Mutational analysis of a nanobody designed against a HicB family antitoxin

The target was a type II toxin-antitoxin system HicB family antitoxin from Chloroflexota, possibly a single domain of it.

Target sequence: MAIYTVVLVPDRDKGGYSVSVPALPGLLTQGDTREEALDAACEAIAFHLECLAEEGTPIPSDDSVVGDPAGVGVLIELIEVPST

Starting nanobody, numbered sequentially along the chain: EVQLVESGGGLVEAGGSLRLSCVASGLTISKYYMAWFRQVPGQEREFVSHIIGKGPSAYYADSVKGRFTISRDNAKNAMYLQMNELKPDDTAVYYCAAGKYVYYNILDPENYDFWGQGTQVTVSS

Co-folded model of the target and the binder:
């Protein structure tokens, strides 16, 4: 199990959230609710870590410093994901 | 040899639906980042949708969210794009793409290693 910081940015036009992962830049996902966005992030991170392991690339640790939210409705969450 | 083969394109009236298929050989789609892109002649390829991980989670460009649904069938080694409420602006060649690594921008076509030949979608008004 590994823990990653995720940043949920609300989509004010279409609802829901876009999710980014500071330790894994370029990984983007989305969900229609907070819970769906977190589930999608967990799935996306787990897949990403699996790809890294298959290539023998070191798995990045989550060294993110959690600061104040950058904007209205932005959520900063810690999620636990399976690791291989 | 890796091959991605798109099918299902065609001519459809505005408001109509099409379902695109991408069948892969030489790679296992559940181990790749799989995406649809589209291109109008003279323009850069535009991201349409990406299917995330091994499950049903997906990411859509704003222009298609709510109208298009990406899916896959791992047993058939195939990915699909259900396109509903089609608009003339959806007219393009649609490409299936696969990438192995975390290239750090799933929206950037340069991060995908394998591409199909494309299938034409034409939406008439």
């Amino acid at each position: 199990m590994a823990i990653y910081t995720v940043v949920l940015v609300p989509d004010r036009d279409k609802g829901g959230y876009s999710v980014s992962v500071p330790a894994l830049p370029g990984l983007l996902t989305q969900g229609d609710t907070r819970e769906e966005a977190l589930d999608a992030a967990c799935e996306a991170i787990a897949f990403h870590l699996e790809c890294l392991a298959e290539e023998g690339t070191p798995i990045p640790s989550d060294d993110s410093v959690v600061g104040d939210p950058a904007g209205v409705g932005v959520l900063i969450e810690l999620i636990e994901v399976p690791s291989t | 040899e890796v091959q991605l083969v798109e099918s299902g394109g065609g001519l459809v009236e505005a408001g109509g639906s099409l379902r695109l298929s991408c069948v892969a050989s030489g790679l296992t789609i559940s181990k790749y980042y799989m995406a649809w892109f589209r291109q109008v002649p003279g323009q850069e390829r535009e991201f349409v949708s990406h299917i995330i991980g091994k499950g049903p989670s997906a990411y859509y460009a704003d222009s298609v969210k709510g109208r298009f649904t990406i899916s896959r069938d791992n047993a058939k080694n195939a990915m699909y794009l259900q396109m509903n409420e089609l608009k003339p602006d959806d007219t393009a060649v649609y490409y299936c793409a696969a990438g192995k690594y975390v290239y750090y921008n799933i929206l950037d076509p340069e991060n995908y290693d394998f591409w199909g030949q494309g299938t034409q979608v034409t939406v008439s008004s």

All structures and effects on binding were computational predictions, not measurements.

The first mutant combined Tyr33Asn and Gly53Asp in the starting design, which served as the current lead. Binder Tyr33, in CDR1, had packed against target Phe47 and hydrogen-bonded to His48, while binder Gly53, in CDR2, lay at the edge of target Glu43 and Phe47. Predicted recognition of the target was poorer than in the current lead. No reliable pose emerged. Loss of the aromatic ring, a new negative charge near target Glu43, or both could have been responsible.

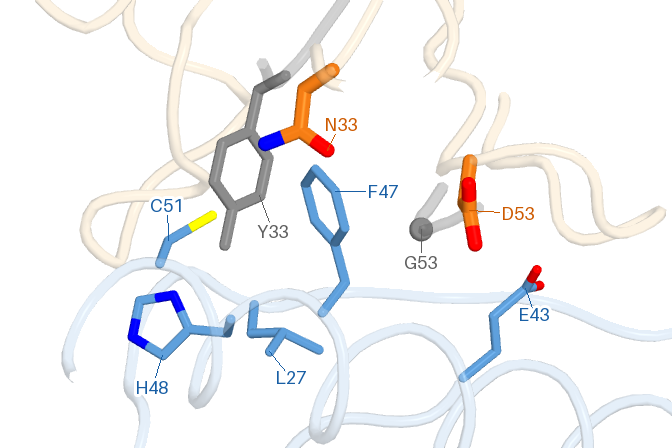
Tyr33Asn and Gly53Asp near target Glu43, Phe47 and His48, with old side chains in gray, new ones in orange and target residues in blue. Throughout, dashed lines are the polar contacts of just the one model drawn; the discussion ignores those that don't recur across predictions.

Ser30Asn and Lys31Gln altered CDR1 residues that grazed target Phe47, with binder Lys31 also brushing target Cys51. This mutant likely ranked alongside the current lead as a binder and was not retained. Both new residues only skimmed target Phe47, suggesting peripheral positions, although binder Tyr103 gained packing against target Leu52.

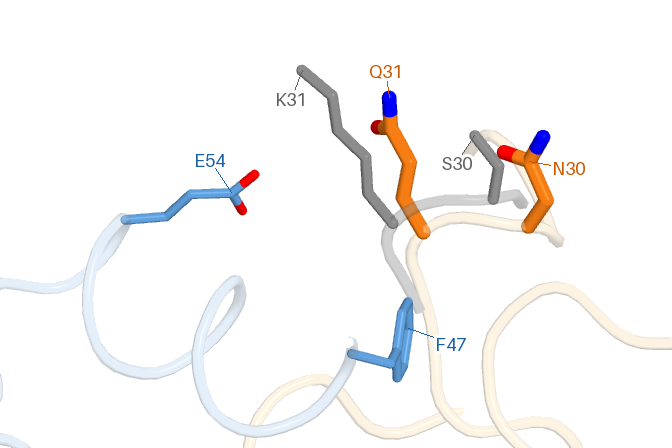
Ser30Asn and Lys31Gln with target Phe47 and Glu54.

Tyr33Ser was paired with Tyr59Trp. Binder Tyr33 had engaged target Phe47 and His48, and binder Tyr59, in CDR2, had rested on target Leu28, Thr29 and Gln30. Carrying these mutations, the binder was predicted to attach less firmly. Its placement was uncertain. Serine may have been too small to replace the ring, or tryptophan too bulky for its site.

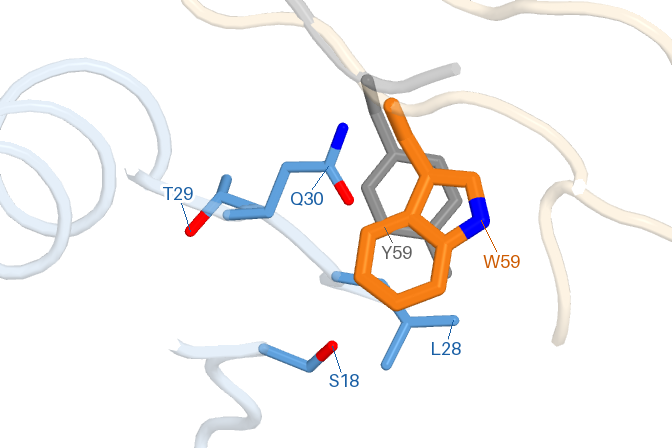
Tyr59Trp with target Ser18, Leu28, Thr29 and Gln30.

Gly53Asp was then combined with Leu107Phe. Binder Gly53 had bordered target Glu43 and Phe47, and binder Leu107, in CDR3, had packed on target Leu28. Computed recognition fell below that of the current lead, and no dependable pose was obtained. Both aspartate-bearing mutants had now lost ground, consistent with crowding or repulsion near target Glu43, although neither isolated that mutation.

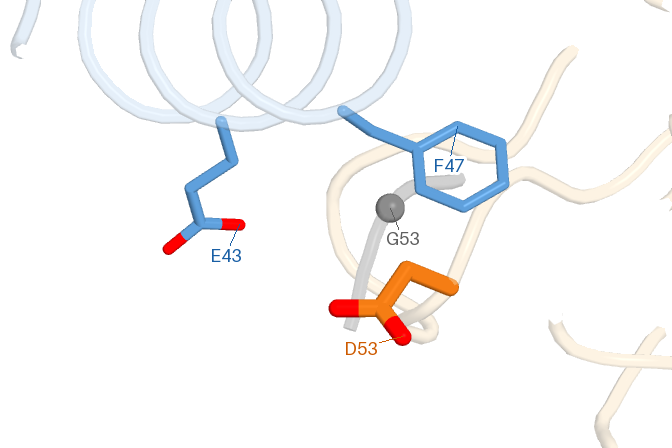
Gly53Asp with target Glu43 and Phe47.

Ile52Leu and Tyr104Gly changed a CDR2 residue that packed on target Thr29 and Ala44 and a CDR3 residue that lightly touched target Pro25, Gly26 and Leu27. The mutant was expected to rank level with the current lead and was set aside. Binder Leu52 packed on target Glu43 and Ala44, apparently an even exchange, while binder Gly104 just reached target Gly26.

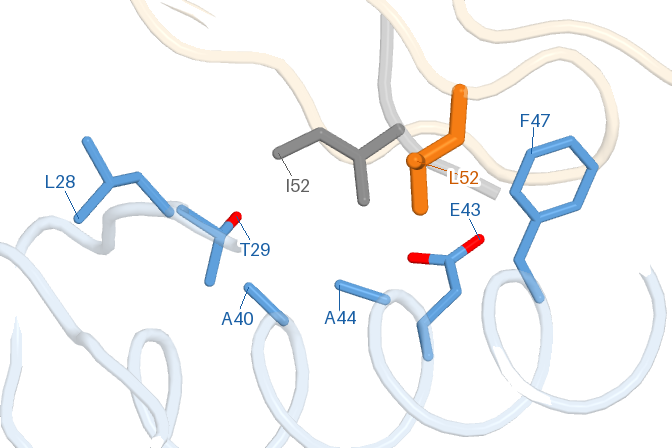
Ile52Leu with target Thr29, Glu43, Ala44 and their neighbors.

Tyr104Gly was also tested alone, removing the ring that skirted target Pro25, Gly26 and Leu27. The binder was predicted to attach about as firmly, and the current lead stood. The glycine remained in marginal contact with target Pro25 and Gly26, so the ring had probably contributed little.

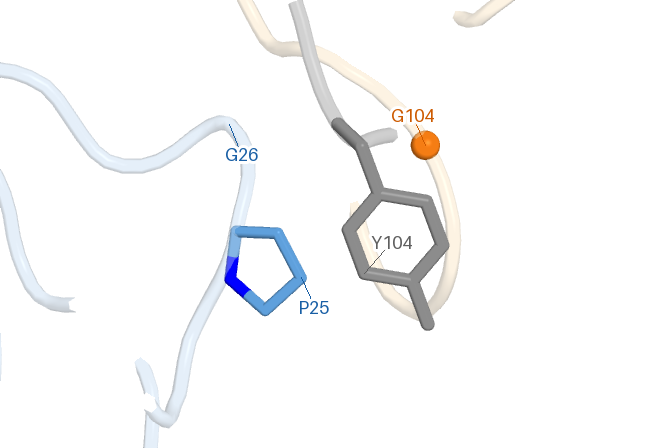
Tyr104Gly with target Pro25 and Gly26.

Lys31Arg and Ala58Thr replaced a CDR1 residue that grazed target Phe47 and Cys51 and a CDR2 residue that grazed target Gln30. Predicted recognition improved, and this mutant became the current lead. Binder Arg31 stayed peripheral, but binder Thr58 formed a backbone hydrogen bond to target Thr29 and paired backbone to backbone with Gln30. Binder Ser57 gained hydrogen bonds to target Thr29 and Glu43, while binder Ile52 lost its packing on target Thr29. Threonine favors extended backbones and may have aligned CDR2 with the target strand, although the mutations were not separated.

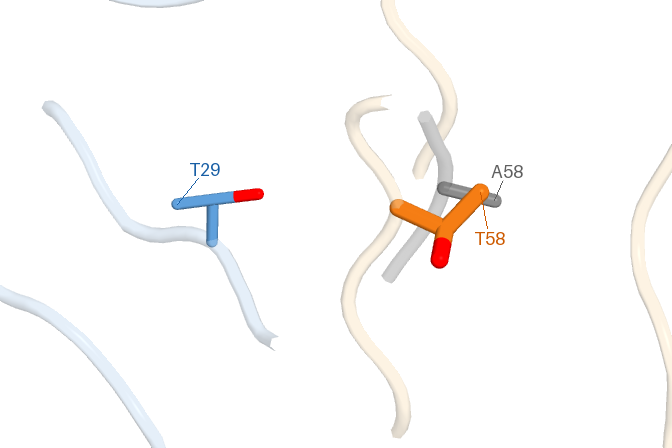
Ala58Thr with target Thr29.

Tyr33Phe and Tyr59Phe removed the hydroxyls from the binder rings that contacted target Phe47 and His48 and target Leu28 through Gln30, respectively. The mutant likely ranked below the current lead as a binder. Both rings still packed in place, but the hydrogen bond to target His48 disappeared, as did the newly gained bonds from binder Ser57. At least one hydroxyl therefore appeared to matter.

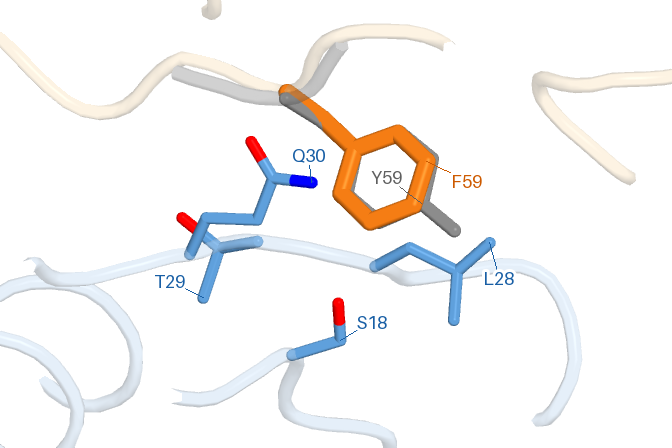
Tyr59Phe with target Ser18, Leu28, Thr29 and Gln30.

Tyr103Gly and Ile106Leu both lay in CDR3. Binder Tyr103 had packed on target Leu52 and Thr57 and hydrogen-bonded to the latter, while binder Ile106 had packed on target Leu28 and paired with the Gly26 backbone. Attachment was predicted to be less firm. The glycine only brushed target Pro25 and His48, and the leucine kept the backbone bond but shifted onto target Gly26 and Leu27. Binder Gly55 and Ser57 also lost backbone bonds to target Glu43, suggesting a disturbance beyond CDR3.

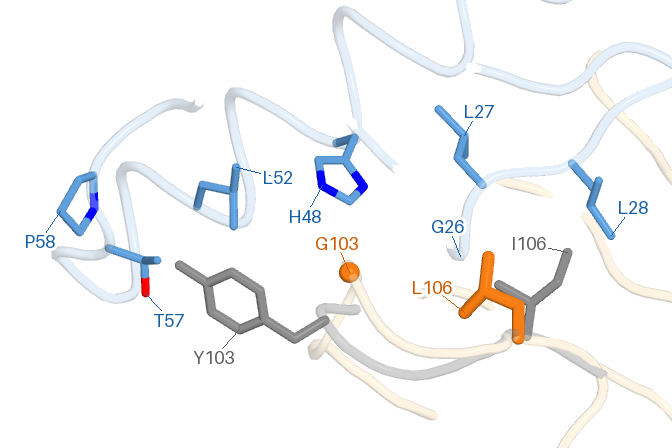
Tyr103Gly and Ile106Leu with target Gly26, Leu27, Leu28, His48, Leu52 and Thr57.

Tyr103Asn and Ile106Tyr changed the same binder residues, which had rested on target Leu52 and Thr57 and on target Gly26 and Leu28, respectively. Modelled recognition was poorer than in the current lead. The asparagine made no persistent contact. The tyrosine packed on target Gly26 and Leu27 and hydrogen-bonded to His48, but lacked the backbone pairing. Both replacements for binder Ile106 had given up target Leu28, a possible shared cause, though binder Tyr103 was lost each time too.

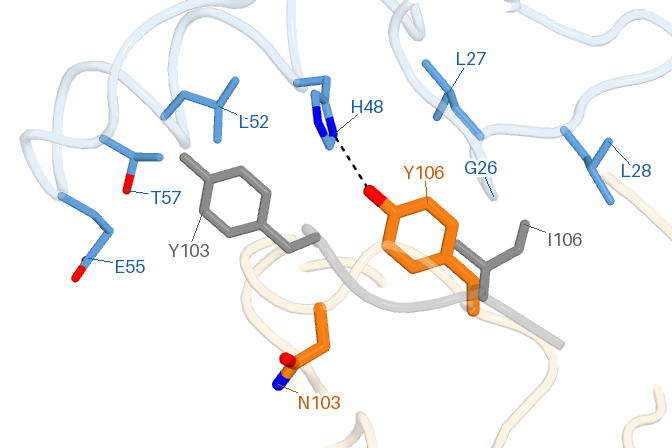
Tyr103Asn and Ile106Tyr with target Gly26, Leu27, Leu28, His48, Leu52 and Thr57.

Ser30Gln was combined with Tyr59His. Binder Ser30 had grazed target Phe47, whereas binder Tyr59 had covered target Leu28 through Gln30. The mutant was predicted to rank far below the current lead, and no reliable pose was found. Since asparagine had been tolerated at binder position 30, the smaller, more polar ring at 59 was the likelier, though unproven, cause.

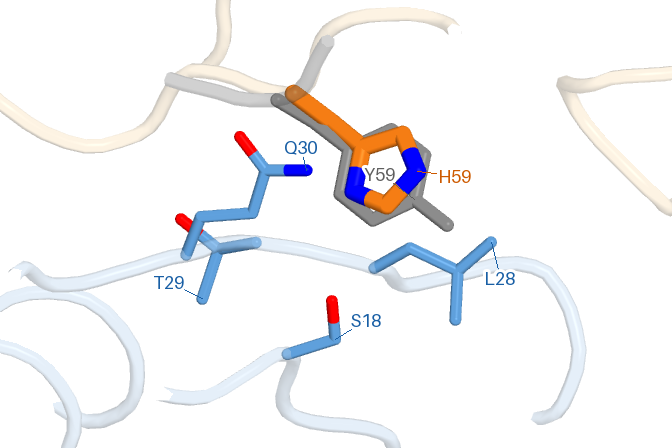
Tyr59His with target Ser18, Leu28, Thr29 and Gln30.

Ser57Asn altered a CDR2 residue that packed on target Ala40 and hydrogen-bonded to target Thr29 and, through backbone, Glu43. Carrying it, the binder was expected to attach less firmly. The asparagine still contacted target Ala40 and Glu43, but both it and binder Thr58 lost their bonds to target Thr29. The larger side chain probably fitted poorly between the target's strand and helix.

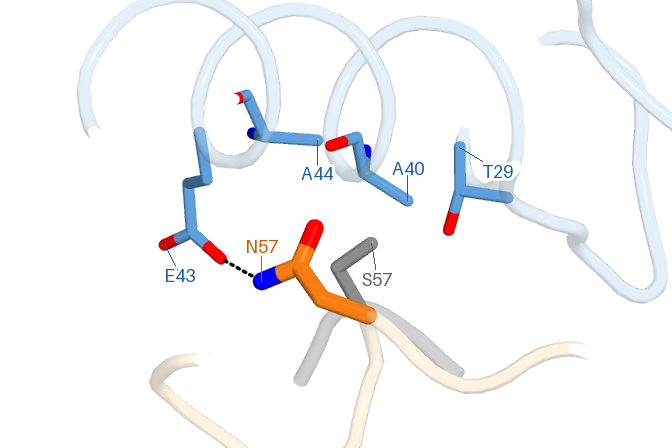
Ser57Asn with target Thr29, Ala40, Glu43 and Ala44.

Val102Leu lengthened a CDR3 side chain that had only just reached target His48. Predicted recognition improved over the current lead, and the mutation was carried forward. The leucine packed on target Gly26, Leu27 and His48, probably filling space between loop and helix that valine had left open.

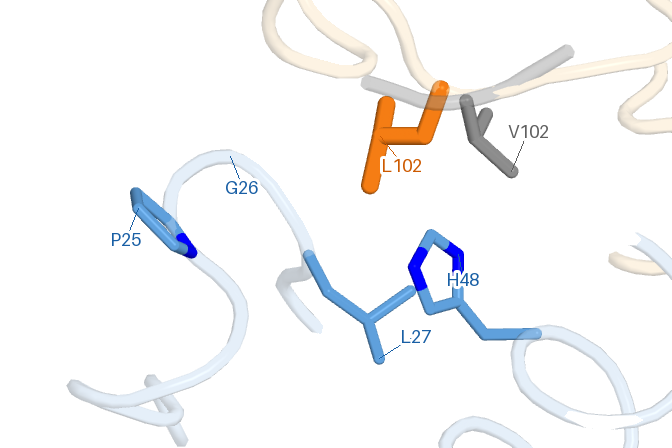
Val102Leu with target Pro25, Gly26, Leu27 and His48.

Ser30Asp and Tyr32Leu changed CDR1 residues at the fringe of target Phe47. The mutant likely ranked alongside the current lead as a binder and was not kept. Both positions remained marginal. Binder Lys100 lost its salt bridge to target Glu54, and framework Asp62 approached the like-charged target Asp11. New hydrogen bonds from binder Asp62 and Lys65 to target Lys14 and Gly15 may have offset these costs.

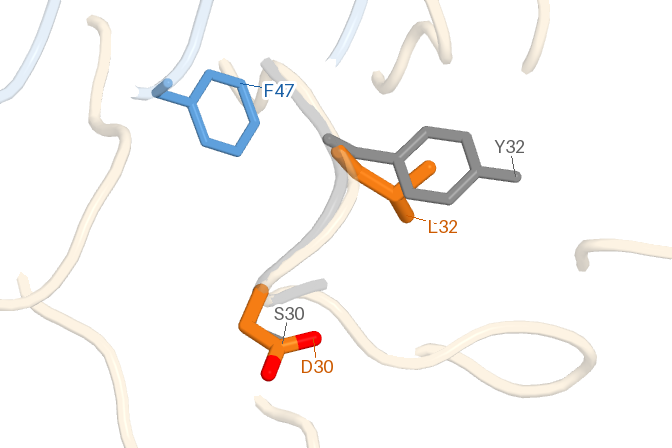
Ser30Asp and Tyr32Leu with target Phe47.

Tyr104Gly was next paired with Leu107Asn. Binder Tyr104 had skimmed target Pro25 and Gly26, and binder Leu107 had packed on target Leu28. The binder was predicted to attach more firmly and became the current lead. The glycine kept the same light contacts, the asparagine only grazed target Leu28, and binder Asn105 lost packing on target Gly26. Binder Lys65 gained a bond to the target Gly15 backbone, but the contacts did not readily explain the improvement. Tyr104Gly alone had been neutral, hinting at Leu107Asn, though that test used an earlier design.

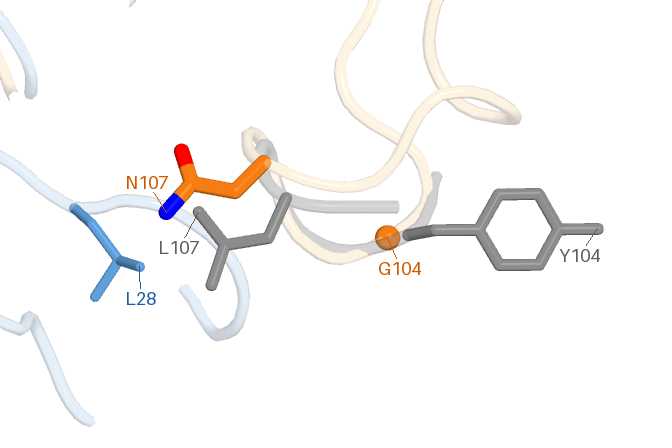
Tyr104Gly and Leu107Asn with target Leu28.

Gly55Lys and Lys100Arg replaced a CDR2 residue with a backbone hydrogen bond to target Glu43 and a CDR3 residue salt-bridged to target Glu54. Computed recognition improved, and both mutations entered the current lead. Both interactions persisted, and binder Lys55 added packing on target Glu43. Binder Ser57 exchanged its backbone bond to that glutamate for packing, and binder Leu102 packed on target Gly26. Added positive charge plausibly suited this acidic helix, but neither mutation was tested alone.

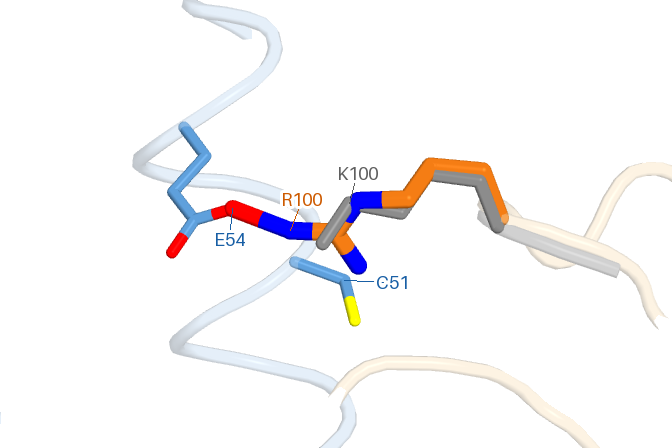
Lys100Arg with target Cys51 and Glu54.

Tyr103Arg and Asp113Ser altered CDR3 residues that had no persistent target contact in the current lead. The mutant was expected to rank about equally and was not adopted. Neither new residue engaged the target steadily, suggesting that extra positive charge helped little without a partner.

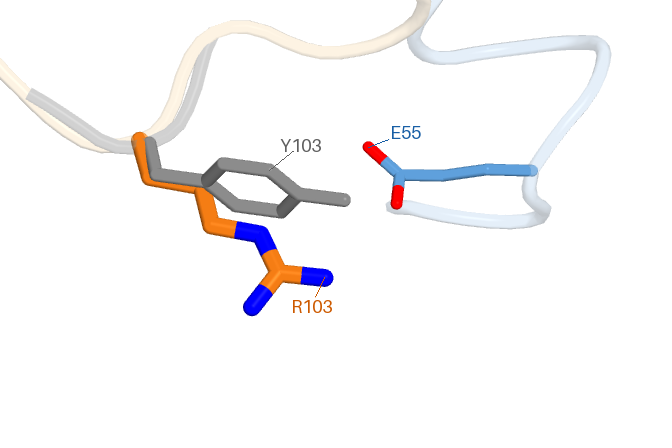
Tyr103Arg with target Glu55.

The best design overall carried Lys31Arg, Gly55Lys, Ala58Thr, Lys100Arg, Val102Leu, Tyr104Gly and Leu107Asn. It was predicted to bind far better than the starting nanobody, with a confidently modelled interface.

Final sequence: EVQLVESGGGLVEAGGSLRLSCVASGLTISRYYMAWFRQVPGQEREFVSHIIGKKPSTYYADSVKGRFTISRDNAKNAMYLQMNELKPDDTAVYYCAAGRYLYGNINDPENYDFWGQGTQVTVSS

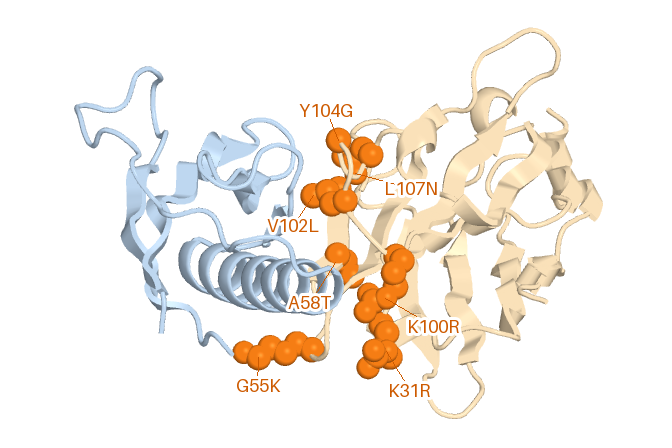
The whole final complex, with the target in pale blue, the binder in pale orange and side chains differing from the start as orange spheres.

Taken together, the predictions favored a binder that engaged the target's strand, helix and adjoining loop. Along target Leu28 to Gln30, they favored a small serine at binder position 57, threonine at 58 and tyrosine at 59, with backbone hydrogen bonds from 58 and 60. On the helix, binder Tyr33 packed against target Phe47 and hydrogen-bonded to His48, supported by binder Ile52 and Tyr101. Aliphatic binder residues Leu102 and Ile106 covered the target loop from Gly26 to Leu28. Basic side chains suited the acidic patches: binder Arg31 and Arg100 formed salt bridges with target Glu54, binder Lys65 formed one with target Asp11, and binder Lys55 lay against target Glu43.

Binder positions 30, 32 and 104 appeared tolerant, and 107 did not need to be hydrophobic. The predictions disfavored enlarging binder Ser57 to asparagine. On the weaker evidence of paired mutations, they also argued against aspartate at 53 and against replacing Tyr33, Tyr59 or Ile106, or Tyr103 where it contacted the target.